Biochemist: A loop tyrosine, flanked by more tyrosines and small polar residues, marks this site on a disaggregatase related repeat-containing protein from Methanomethylovorans sp.

The target: SSSVSYSAAYDNRLAESSKTTVYSSSTYIDVGKSSTSCRDVMLFDLSEYDTTDIISKATLSLYWYYPAGKTRTSDTVVEIYRPVEWDPKYVSWNNRASGTPWSTAGGSWYDKNGVAQGSIPYASLTFPASTLPDNKYYEFDVTELVQEYISGESKNTGFFIKAKTESGNYIAFYSSDSSTAARRPVLTITM

The starting 64-residue minibinder: MDIEKIVKEVMEAMAKAPDNKIKQEDAGRDHIIKHYPKEGFSIDEIEEIVSIAYARFKKKKEEQ

Predicted complex (target, then binder):
């Protein structure tokens, strides 16, 4: 078997605090809520795979860095879903594309069972409220979703990233635009 | 803690960033996180400082 690692082609913040702003070049992505909710979309180019390829593992690695000096009041359970198709040039909290709103403001997704706005994620990790960033990547097992994209069962729309609940649990990871290249998001696919 | 000092520093960080609102605001946020970790600013407090600094930075730039 062999592993290949990829950089994100796009990542965009969806910010309730600025509902029509396109955040395509921010140095971070964030989830959860301090006073307003934060969510993200992220896309990796999978065009080198054909529909007959079977992968053994796909891992999305995100580097947690903030808040660094103060813990949170609630756990942050970070979840990965399959977003409705979005356009990186125009996506915001309100819109998935130019002149095209999400069916639900804040982003539209399908869960692991194909339920619109469903609650069964493809992957999740818990960042307990009492913890602080610890200088490492955190790995989300996205194997099932990436295999759906490679096989053509679903169109590759990347990852929708949000906290399960959005209350007192804001955290941030480096984005693909971070000046610290070694800490940018990575998708690793093992055949 | 001297918020006016922080605002001026954030404006200086914005001046070094590319001429793009999002990149300038990110530079300000990154400056506060890097240089004031002990203060434990929430993201809301950081955004308020950055908002003030950006408004001043933009006004100053337009007057040049």
């Amino acid at each position: 078997s062999s592993s290949v690692s990829y950089s994100a082609a796009y990542d965009n913040r969806l910010a309730e605090s600025s509902k029509t702003t396109v955040y395509s070049s921010s140095t971070y992505i964030d989830v959860g809520k301090s006073s307003t909710s934060c969510r993200d979309v992220m896309l990796f180019d999978l065009s080198e795979y054909d529909t007959t390829d079977i992968i053994s593992k796909a891992t999305l690695s995100l580097y947690w860095y903030y808040p660094a000096g103060k813990t949170r009041t609630s756990d942050t359970v970070v979840e990965i879903y399959r977003p409705v198709e979005w356009d990186p040039k125009y996506v915001s909290w309100n819109n998935r594309a130019s002149g095209t709103p999400w069916s639900t403001a804040g982003g539209s997704w399908y869960d692991k069972n194909g339920v619109a706005q469903g609650s069964i994620p493809y992957a999740s990790l818990t960042f307990p409220a009492s913890t602080l960033p610890d200088n490492k990547y955190y790995e989300f097992d996205v194997t099932e979703l990436v295999q759906e994209y490679i096989s053509g069962e679903s169109k590759n729309t990347g990852f929708f990233i949000k906290a399960k609940t959005e209350s007192g649990n804001y955290i941030a990871f480096y984005s693909s635009d971070s000046s610290t290249a070694a800490r940018r998001p990575v998708l690793t696919i093992t055949m | 803690m001297d918020i006016e000092k922080i605002v001026k520093e954030v404006m200086e960080a914005m001046a070094k960033a590319p001429d793009n609102k999002i990149k300038q605001e990110d530079a300000g946020r990154d400056h506060i996180i890097k240089h004031y970790p002990k203060e434990g600013f929430s993201i809301d407090e950081i955004e308020e400082i950055v908002s003030i600094a950006y408004a001043r930075f933009k006004k100053k730039k337009e007057e040049q």

Structural biologist: That is the target's Tyr66, facing the binder's second and third helices and their connecting loop. Every structure and binding verdict here comes from computation, not experiment. Mutations are in the binder, the residues they touch are the target's, and the parent is the best design so far.

Biochemist: Ile33 in helix 2 rests on Tyr65 and Tyr66, and the backbone of loop residue Phe41 hydrogen-bonds to Tyr66. Is p.Ile33Ser/p.Phe41Trp a gain, a loss or neutral?

Structural biologist: A large predicted loss, with no reliable placement. Serine may cover those rings poorly, though tryptophan could share the blame.

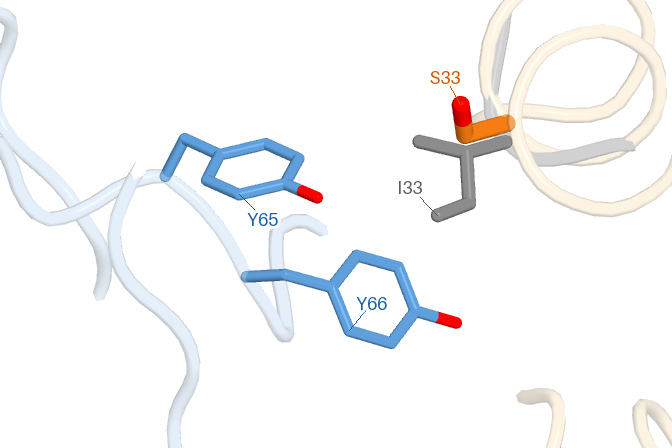
p.Ile33Ser by Tyr65 and Tyr66, overlaid on the parent's pose, with the old side chain gray, the new orange and target residues blue. Only one of the repeated predictions is pictured each time, with dashes for its possible hydrogen bonds; the description keeps to bonds found in a majority of the models.

Biochemist: Arg29 in helix 2 lies against Tyr28 and hydrogen-bonds to Tyr65 and Tyr170; Ile43 in helix 3 meets Tyr170; loop residues Asn20 and Lys38 lack steady partners. True or false: p.Asn20Ser/p.Arg29Asn/p.Lys38Asp/p.Ile43Phe favors binding.

Structural biologist: False; predicted binding falls sharply and the pose becomes uncertain. Among other possibilities, asparagine lacks arginine's reach.

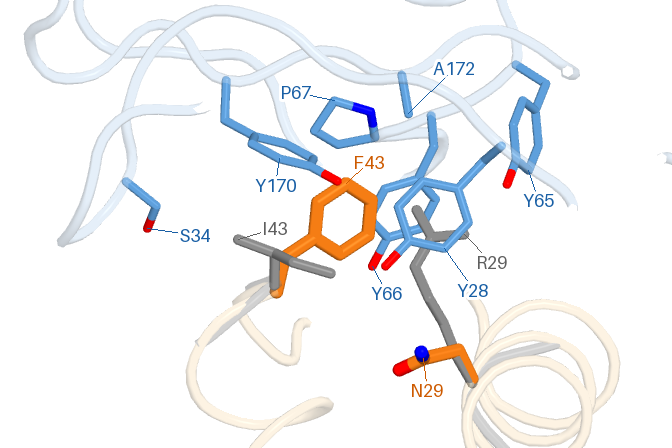
p.Ile43Phe and p.Arg29Asn on the parent's pose, near Tyr28, Tyr65 and Tyr170.

Biochemist: Ile22 in helix 2 leans on Tyr23. Rank p.Ile22Leu/p.Arg29Lys against the parent.

Structural biologist: The parent is predicted far stronger; the variant has no dependable pose. Isoleucine's branching or arginine's flat guanidinium may matter.

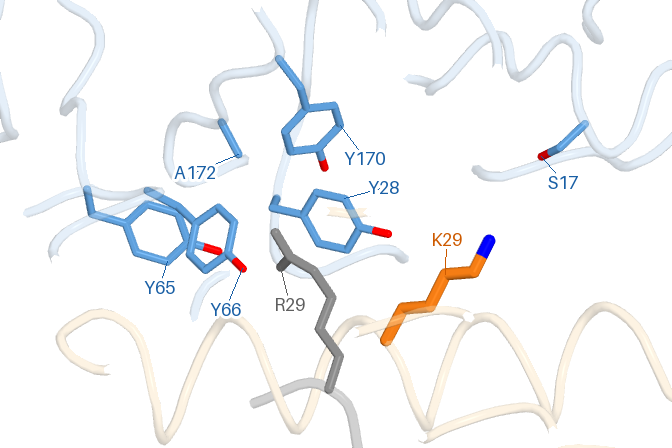
p.Arg29Lys near Tyr28, Tyr65 and Tyr170.

Biochemist: Neither Lys38 nor helix 3's Ile52 steadily touches the target. How would p.Lys38Ala/p.Ile52Thr fare?

Structural biologist: Likely better, by prediction, so it becomes the parent. Ala38 grazes Gly69 and Thr52 stays clear, which explains little.

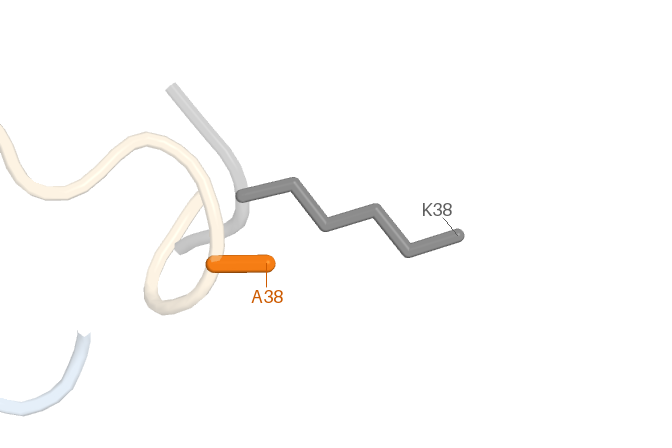
p.Lys38Ala, with no target residue near enough to draw.

Biochemist: Asp26 in helix 2 touches Ser26 and hydrogen-bonds to Thr27's backbone. Ala38 and Gly40 brush Gly69, Gly40 also Lys70, and Ile43 meets Tyr170. What happens with p.Asp26Leu/p.Ala38Asn/p.Gly40Gln/p.Ile43Met?

Structural biologist: Modelled binding deteriorates greatly, without a settled pose. Leucine's side chain cannot hydrogen-bond, one plausible cause.

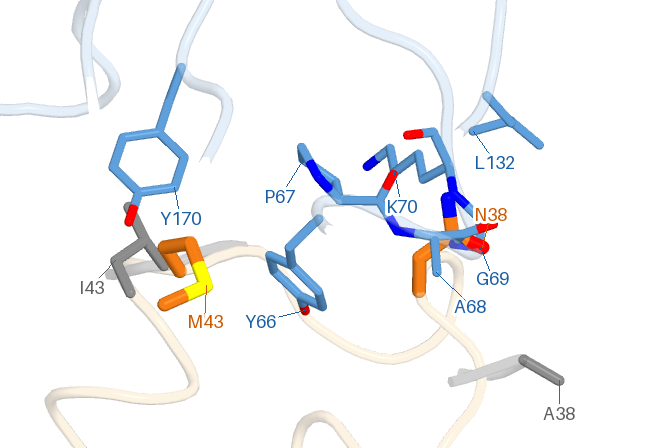
p.Ile43Met and p.Ala38Asn on the parent's pose, near Tyr66, Gly69 and Tyr170.

Biochemist: Ile43 still rests on Tyr170. Gain, loss or neutral for p.Ile43His?

Structural biologist: A predicted gain, carried forward. Histidine keeps that packing, reaches Ser34 and hydrogen-bonds to Tyr170. A polar ring probably suits a partner offering both an aromatic face and a hydroxyl.

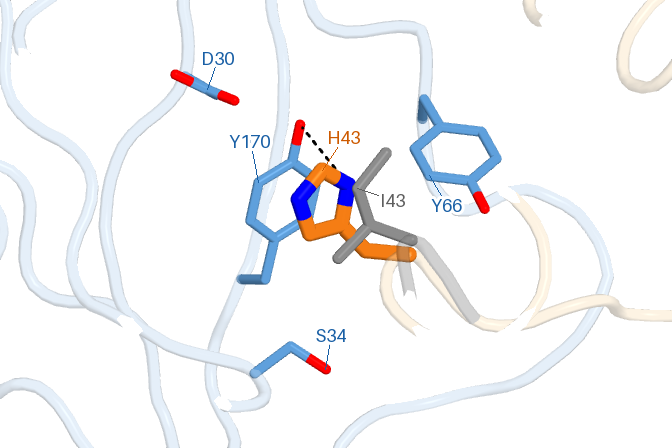
p.Ile43His among the target's Ser34, Tyr66 and Tyr170.

Biochemist: Lys34 in helix 2 has no steady partner, and Gly40 skims Gly69 and Lys70. True or false: p.Lys34Glu/p.Gly40Leu helps.

Structural biologist: False; predicted binding weakens. Glu34 stays clear and Leu40 grazes Lys70. Arg29 gains contacts with Tyr66 and Tyr170, and Ala38 with Ala68, but Phe41 loses its Tyr66 bond, and His43 its Ser34 contact and Tyr170 bond. Leucine's bulk may shift the loop.

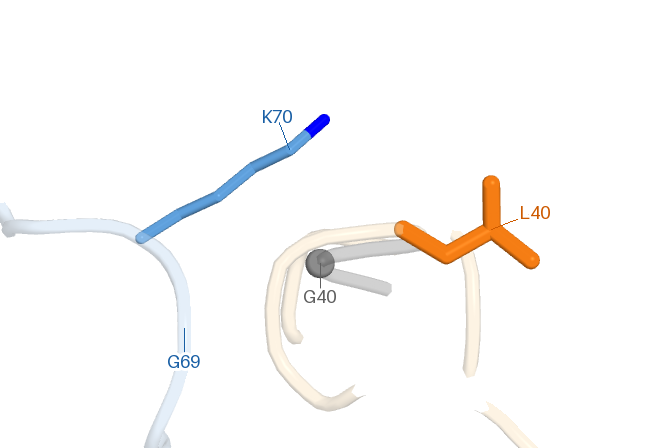
p.Gly40Leu beside Gly69 and Lys70.

Biochemist: Arg29 holds Tyr28 and Tyr65, and the binder's Asp30 brushes Thr27. In helix 3, Asp44 hydrogen-bonds to Ser34 and Ser35, and Ile46 sits on Tyr66. Which binds more strongly, p.Arg29Phe/p.Asp30Gly/p.Asp44Pro/p.Ile46Leu or the parent?

Structural biologist: The parent, by a wide computed margin; the variant cannot be placed reliably. Polar partners disappear, and glycine and proline may unsettle the helices.

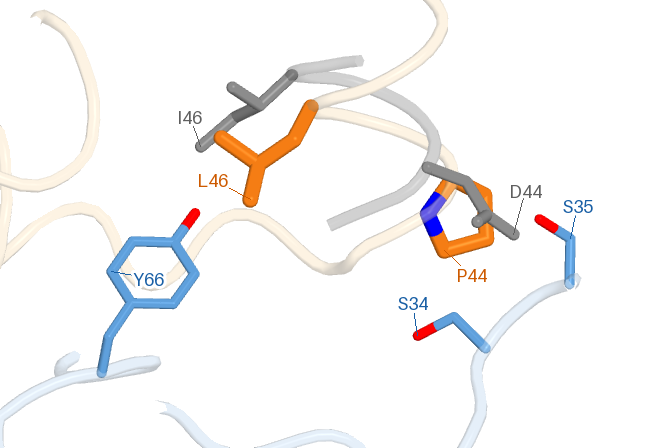
p.Asp44Pro and p.Ile46Leu near Ser34, Ser35 and Tyr66.

Biochemist: Loop residue Ser42 bonds through its backbone to Tyr66, and helix 3's Glu47 grazes Ser17. Met11 in helix 1 and Arg56 in helix 3 lack steady contacts. How would p.Met11Glu/p.Ser42Thr/p.Glu47Met/p.Arg56Glu do?

Structural biologist: It is predicted better and becomes the parent. Thr42 keeps the backbone bond, the other three make no lasting contact, and Asp26 gains a hydrogen bond to Ser26. That may help, but no single mutation can be credited.

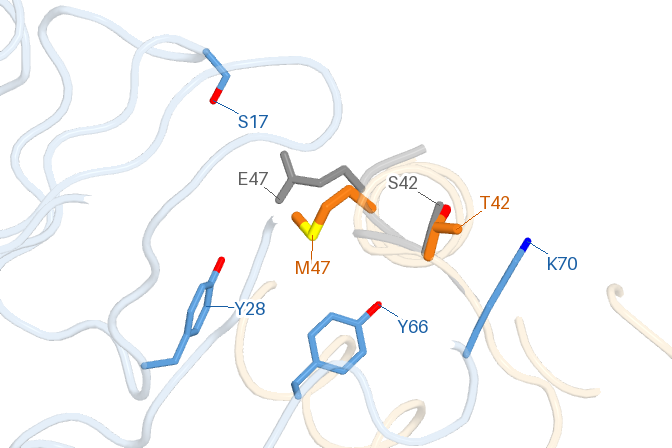
p.Ser42Thr and p.Glu47Met with Ser17, Tyr66 and Lys70.

Biochemist: Ile22 meets Tyr23, Asp26 bonds to Ser26 and Thr27, Thr42 to Tyr66, and His43 to Tyr66 and Tyr170. What does p.Ile22Trp/p.Asp26Leu/p.Thr42Asp/p.His43Ile do?

Structural biologist: Predicted binding drops steeply, leaving no credible pose. Crowding at 22 and lost hydrogen bonds are both candidates.

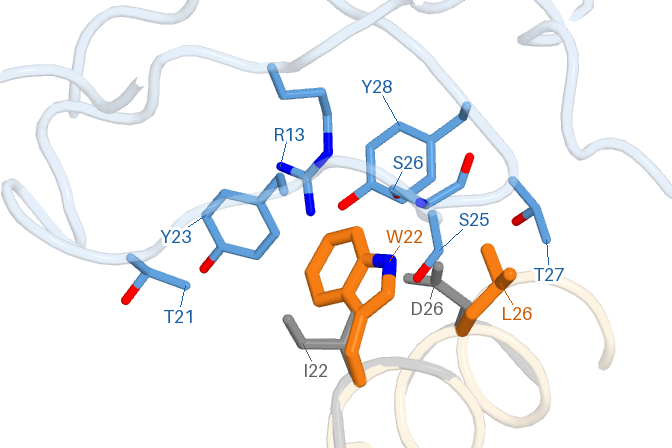
p.Asp26Leu and p.Ile22Trp on the parent's pose, near Tyr23, Ser26 and Thr27.

Biochemist: In helix 2, Asp26 and Asp30 both hydrogen-bond to Thr27. How would you label p.Asp26Asn/p.Asp30Trp?

Structural biologist: A large computed loss, with the placement unclear. Either the carboxylate at 26 matters or tryptophan is too bulky, perhaps both.

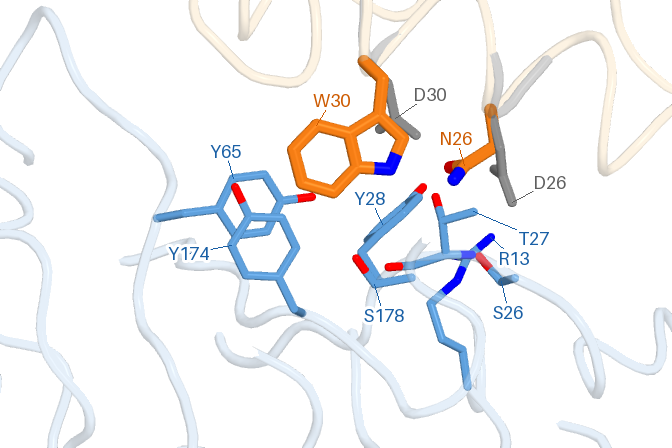
p.Asp26Asn and p.Asp30Trp on the parent's pose, near Ser26, Thr27 and Tyr65.

Biochemist: Asp26 bonds to Ser26 and Thr27, Asp44 to Ser34 and Ser35. True or false: p.Asp26Leu/p.Asp44Gln strengthens binding.

Structural biologist: False; it is modelled as far weaker, with no trustworthy pose. Short carboxylates probably suit these hydroxyl-rich loops, and both are gone.

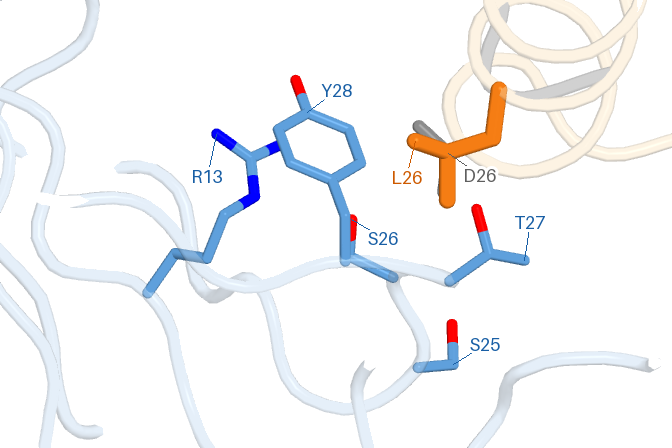
p.Asp26Leu on the parent's pose, near Ser26 and Thr27.

Biochemist: Ile22 lies against Tyr23. Where does p.Ile22Phe rank?

Structural biologist: Far below the parent in predicted binding, with no convincing pose. This mutation stands alone, suggesting that the spot needs isoleucine's shape and not just hydrophobicity.

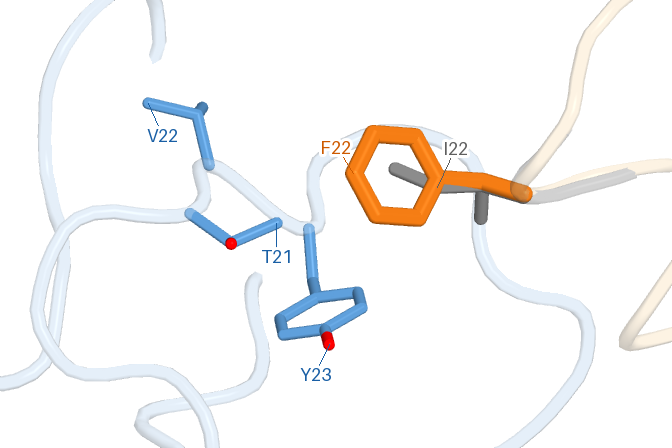
p.Ile22Phe on the parent's pose, beside Thr21, Val22 and Tyr23.

Biochemist: With Ile22 on Tyr23 and Asp44 on the serine pair, how would p.Ile22Lys/p.Asp44Asn fare?

Structural biologist: Much worse, the prediction says, and its position is unresolved. Lysine may pack poorly, while asparagine trades a hydrogen-bond acceptor for a donor.

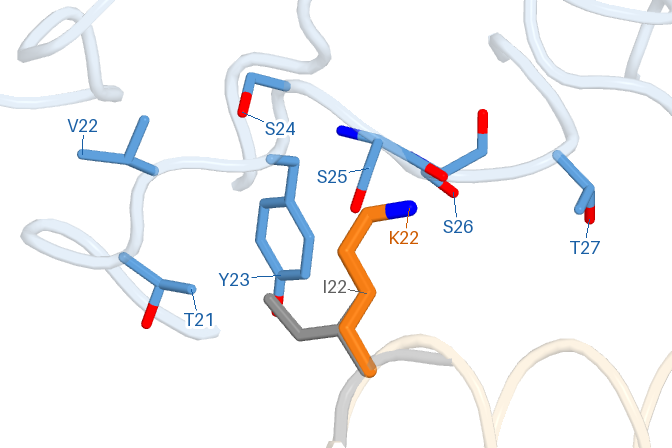
p.Ile22Lys on the parent's pose, near Tyr23 and Ser26.

Biochemist: Arg29 engages Tyr28 and Tyr65, Gly40 skims Gly69 and Lys70, and Phe41's backbone and Ile46 meet Tyr66. What happens with p.Arg29Tyr/p.Gly40His/p.Phe41Tyr/p.Ile46Arg?

Structural biologist: Expected binding falls heavily, and no firm pose emerges. Losing Arg29 or putting charge against Tyr66 could each be responsible.

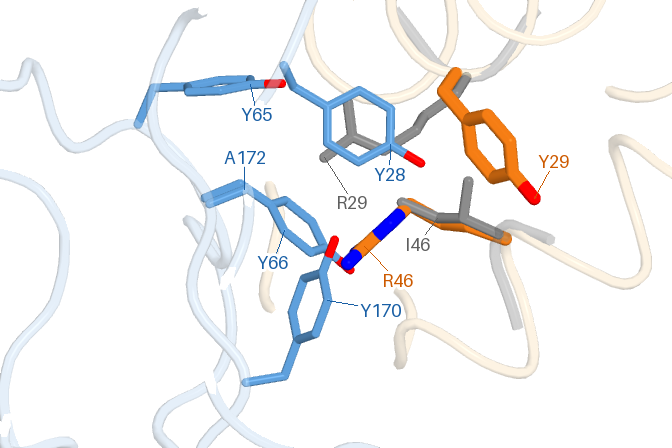
p.Arg29Tyr and p.Ile46Arg on the parent's pose, near Tyr28, Tyr65 and Tyr66.

Biochemist: Gln24 in helix 2 has no steady partner, Gly40 brushes Gly69 and Lys70, Thr42 bonds to Tyr66, and His43 engages Ser34, Tyr66 and Tyr170. Gain, loss or neutral for p.Gln24Glu/p.Gly40Leu/p.Thr42Ser/p.His43Ile?

Structural biologist: A large predicted loss. Glu24 and Leu40 stay clear, Ser42 only grazes Tyr66, and Ile43 packs against Tyr66 and Tyr170 without hydrogen bonds. Contacts from the binder's Asp30, Ile33 and Phe41 drop away. Arg29 bonds to Tyr170 and pairs with the target's Asp30, but nears its like-charged Arg13. Losing histidine probably contributes.

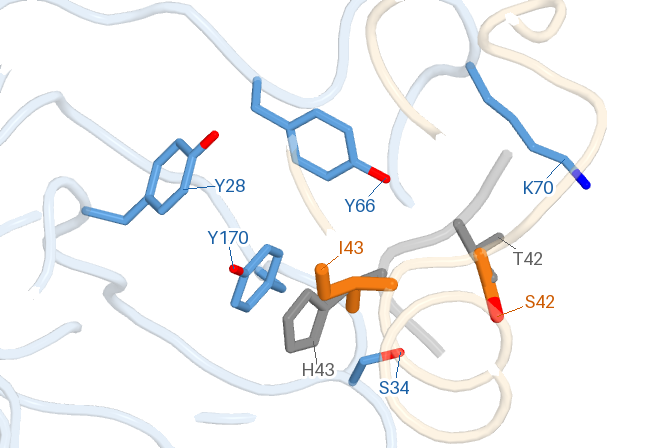
p.His43Ile and p.Thr42Ser near Tyr66, Lys70 and Tyr170.

Biochemist: The binder's Asp30 hydrogen-bonds to Thr27, and Gly40 skims Gly69 and Lys70. True or false: p.Asp30Glu/p.Gly40Ala favors binding.

Structural biologist: True, as predicted, and both are kept. Glu30 only brushes Thr27 and Tyr65, and Ala40 has no steady partner. Ala38 now packs against Ala68, Glu39 against Gly69 and His43 against Tyr66, while Asp26's packing, Ile33's Tyr65 contact and Phe41's bond are lost. The loop may seat better, though the contacts leave that open.

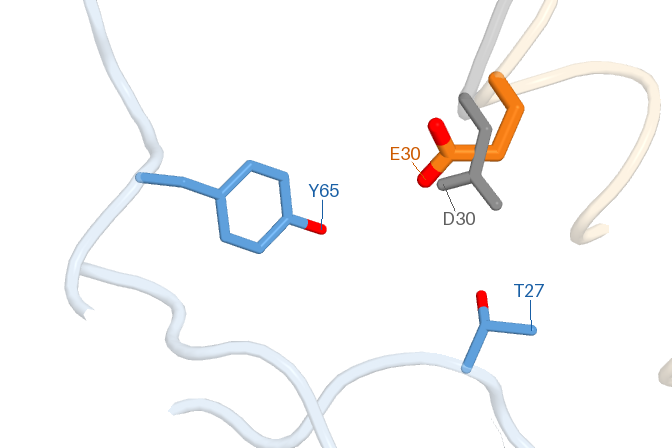
p.Asp30Glu near Thr27 and Tyr65.

Biochemist: Which design is best overall?

Structural biologist: That variant, with a confidently modelled interface and predicted binding far above the start. It carries p.Met11Glu/p.Asp30Glu/p.Lys38Ala/p.Gly40Ala/p.Ser42Thr/p.Ile43His/p.Glu47Met/p.Ile52Thr/p.Arg56Glu.

Its sequence: MDIEKIVKEVEEAMAKAPDNKIKQEDAGREHIIKHYPAEAFTHDEIMEIVSTAYAEFKKKKEEQ

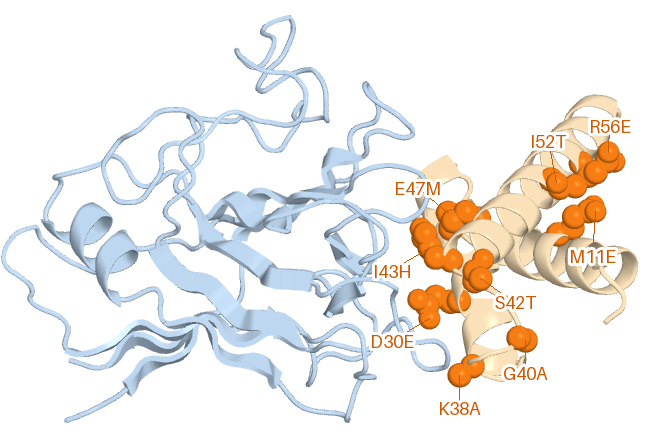
The final complex, target pale blue and binder pale orange, with side chains changed from the start as orange spheres.

Biochemist: So what does this target want?

Structural biologist: The predictions favor aliphatic packing and well-placed hydrogen bonds around its tyrosines: Ile22 on Tyr23, Ile33 and Ile46 on Tyr66, Arg29 across Tyr28 and Tyr65, and His43 against Tyr66 and Tyr170. They favor Asp26 facing Ser26 and Thr27, Asp44 facing Ser34 and Ser35, and small residues at binder positions 38 and 40. Only positions 22 and 43 are tested singly, so the rest is less certain. The predictions argue against an aromatic ring at 22, bulk at 40, and replacing Arg29, Asp26 or Asp44, even with close chemical relatives.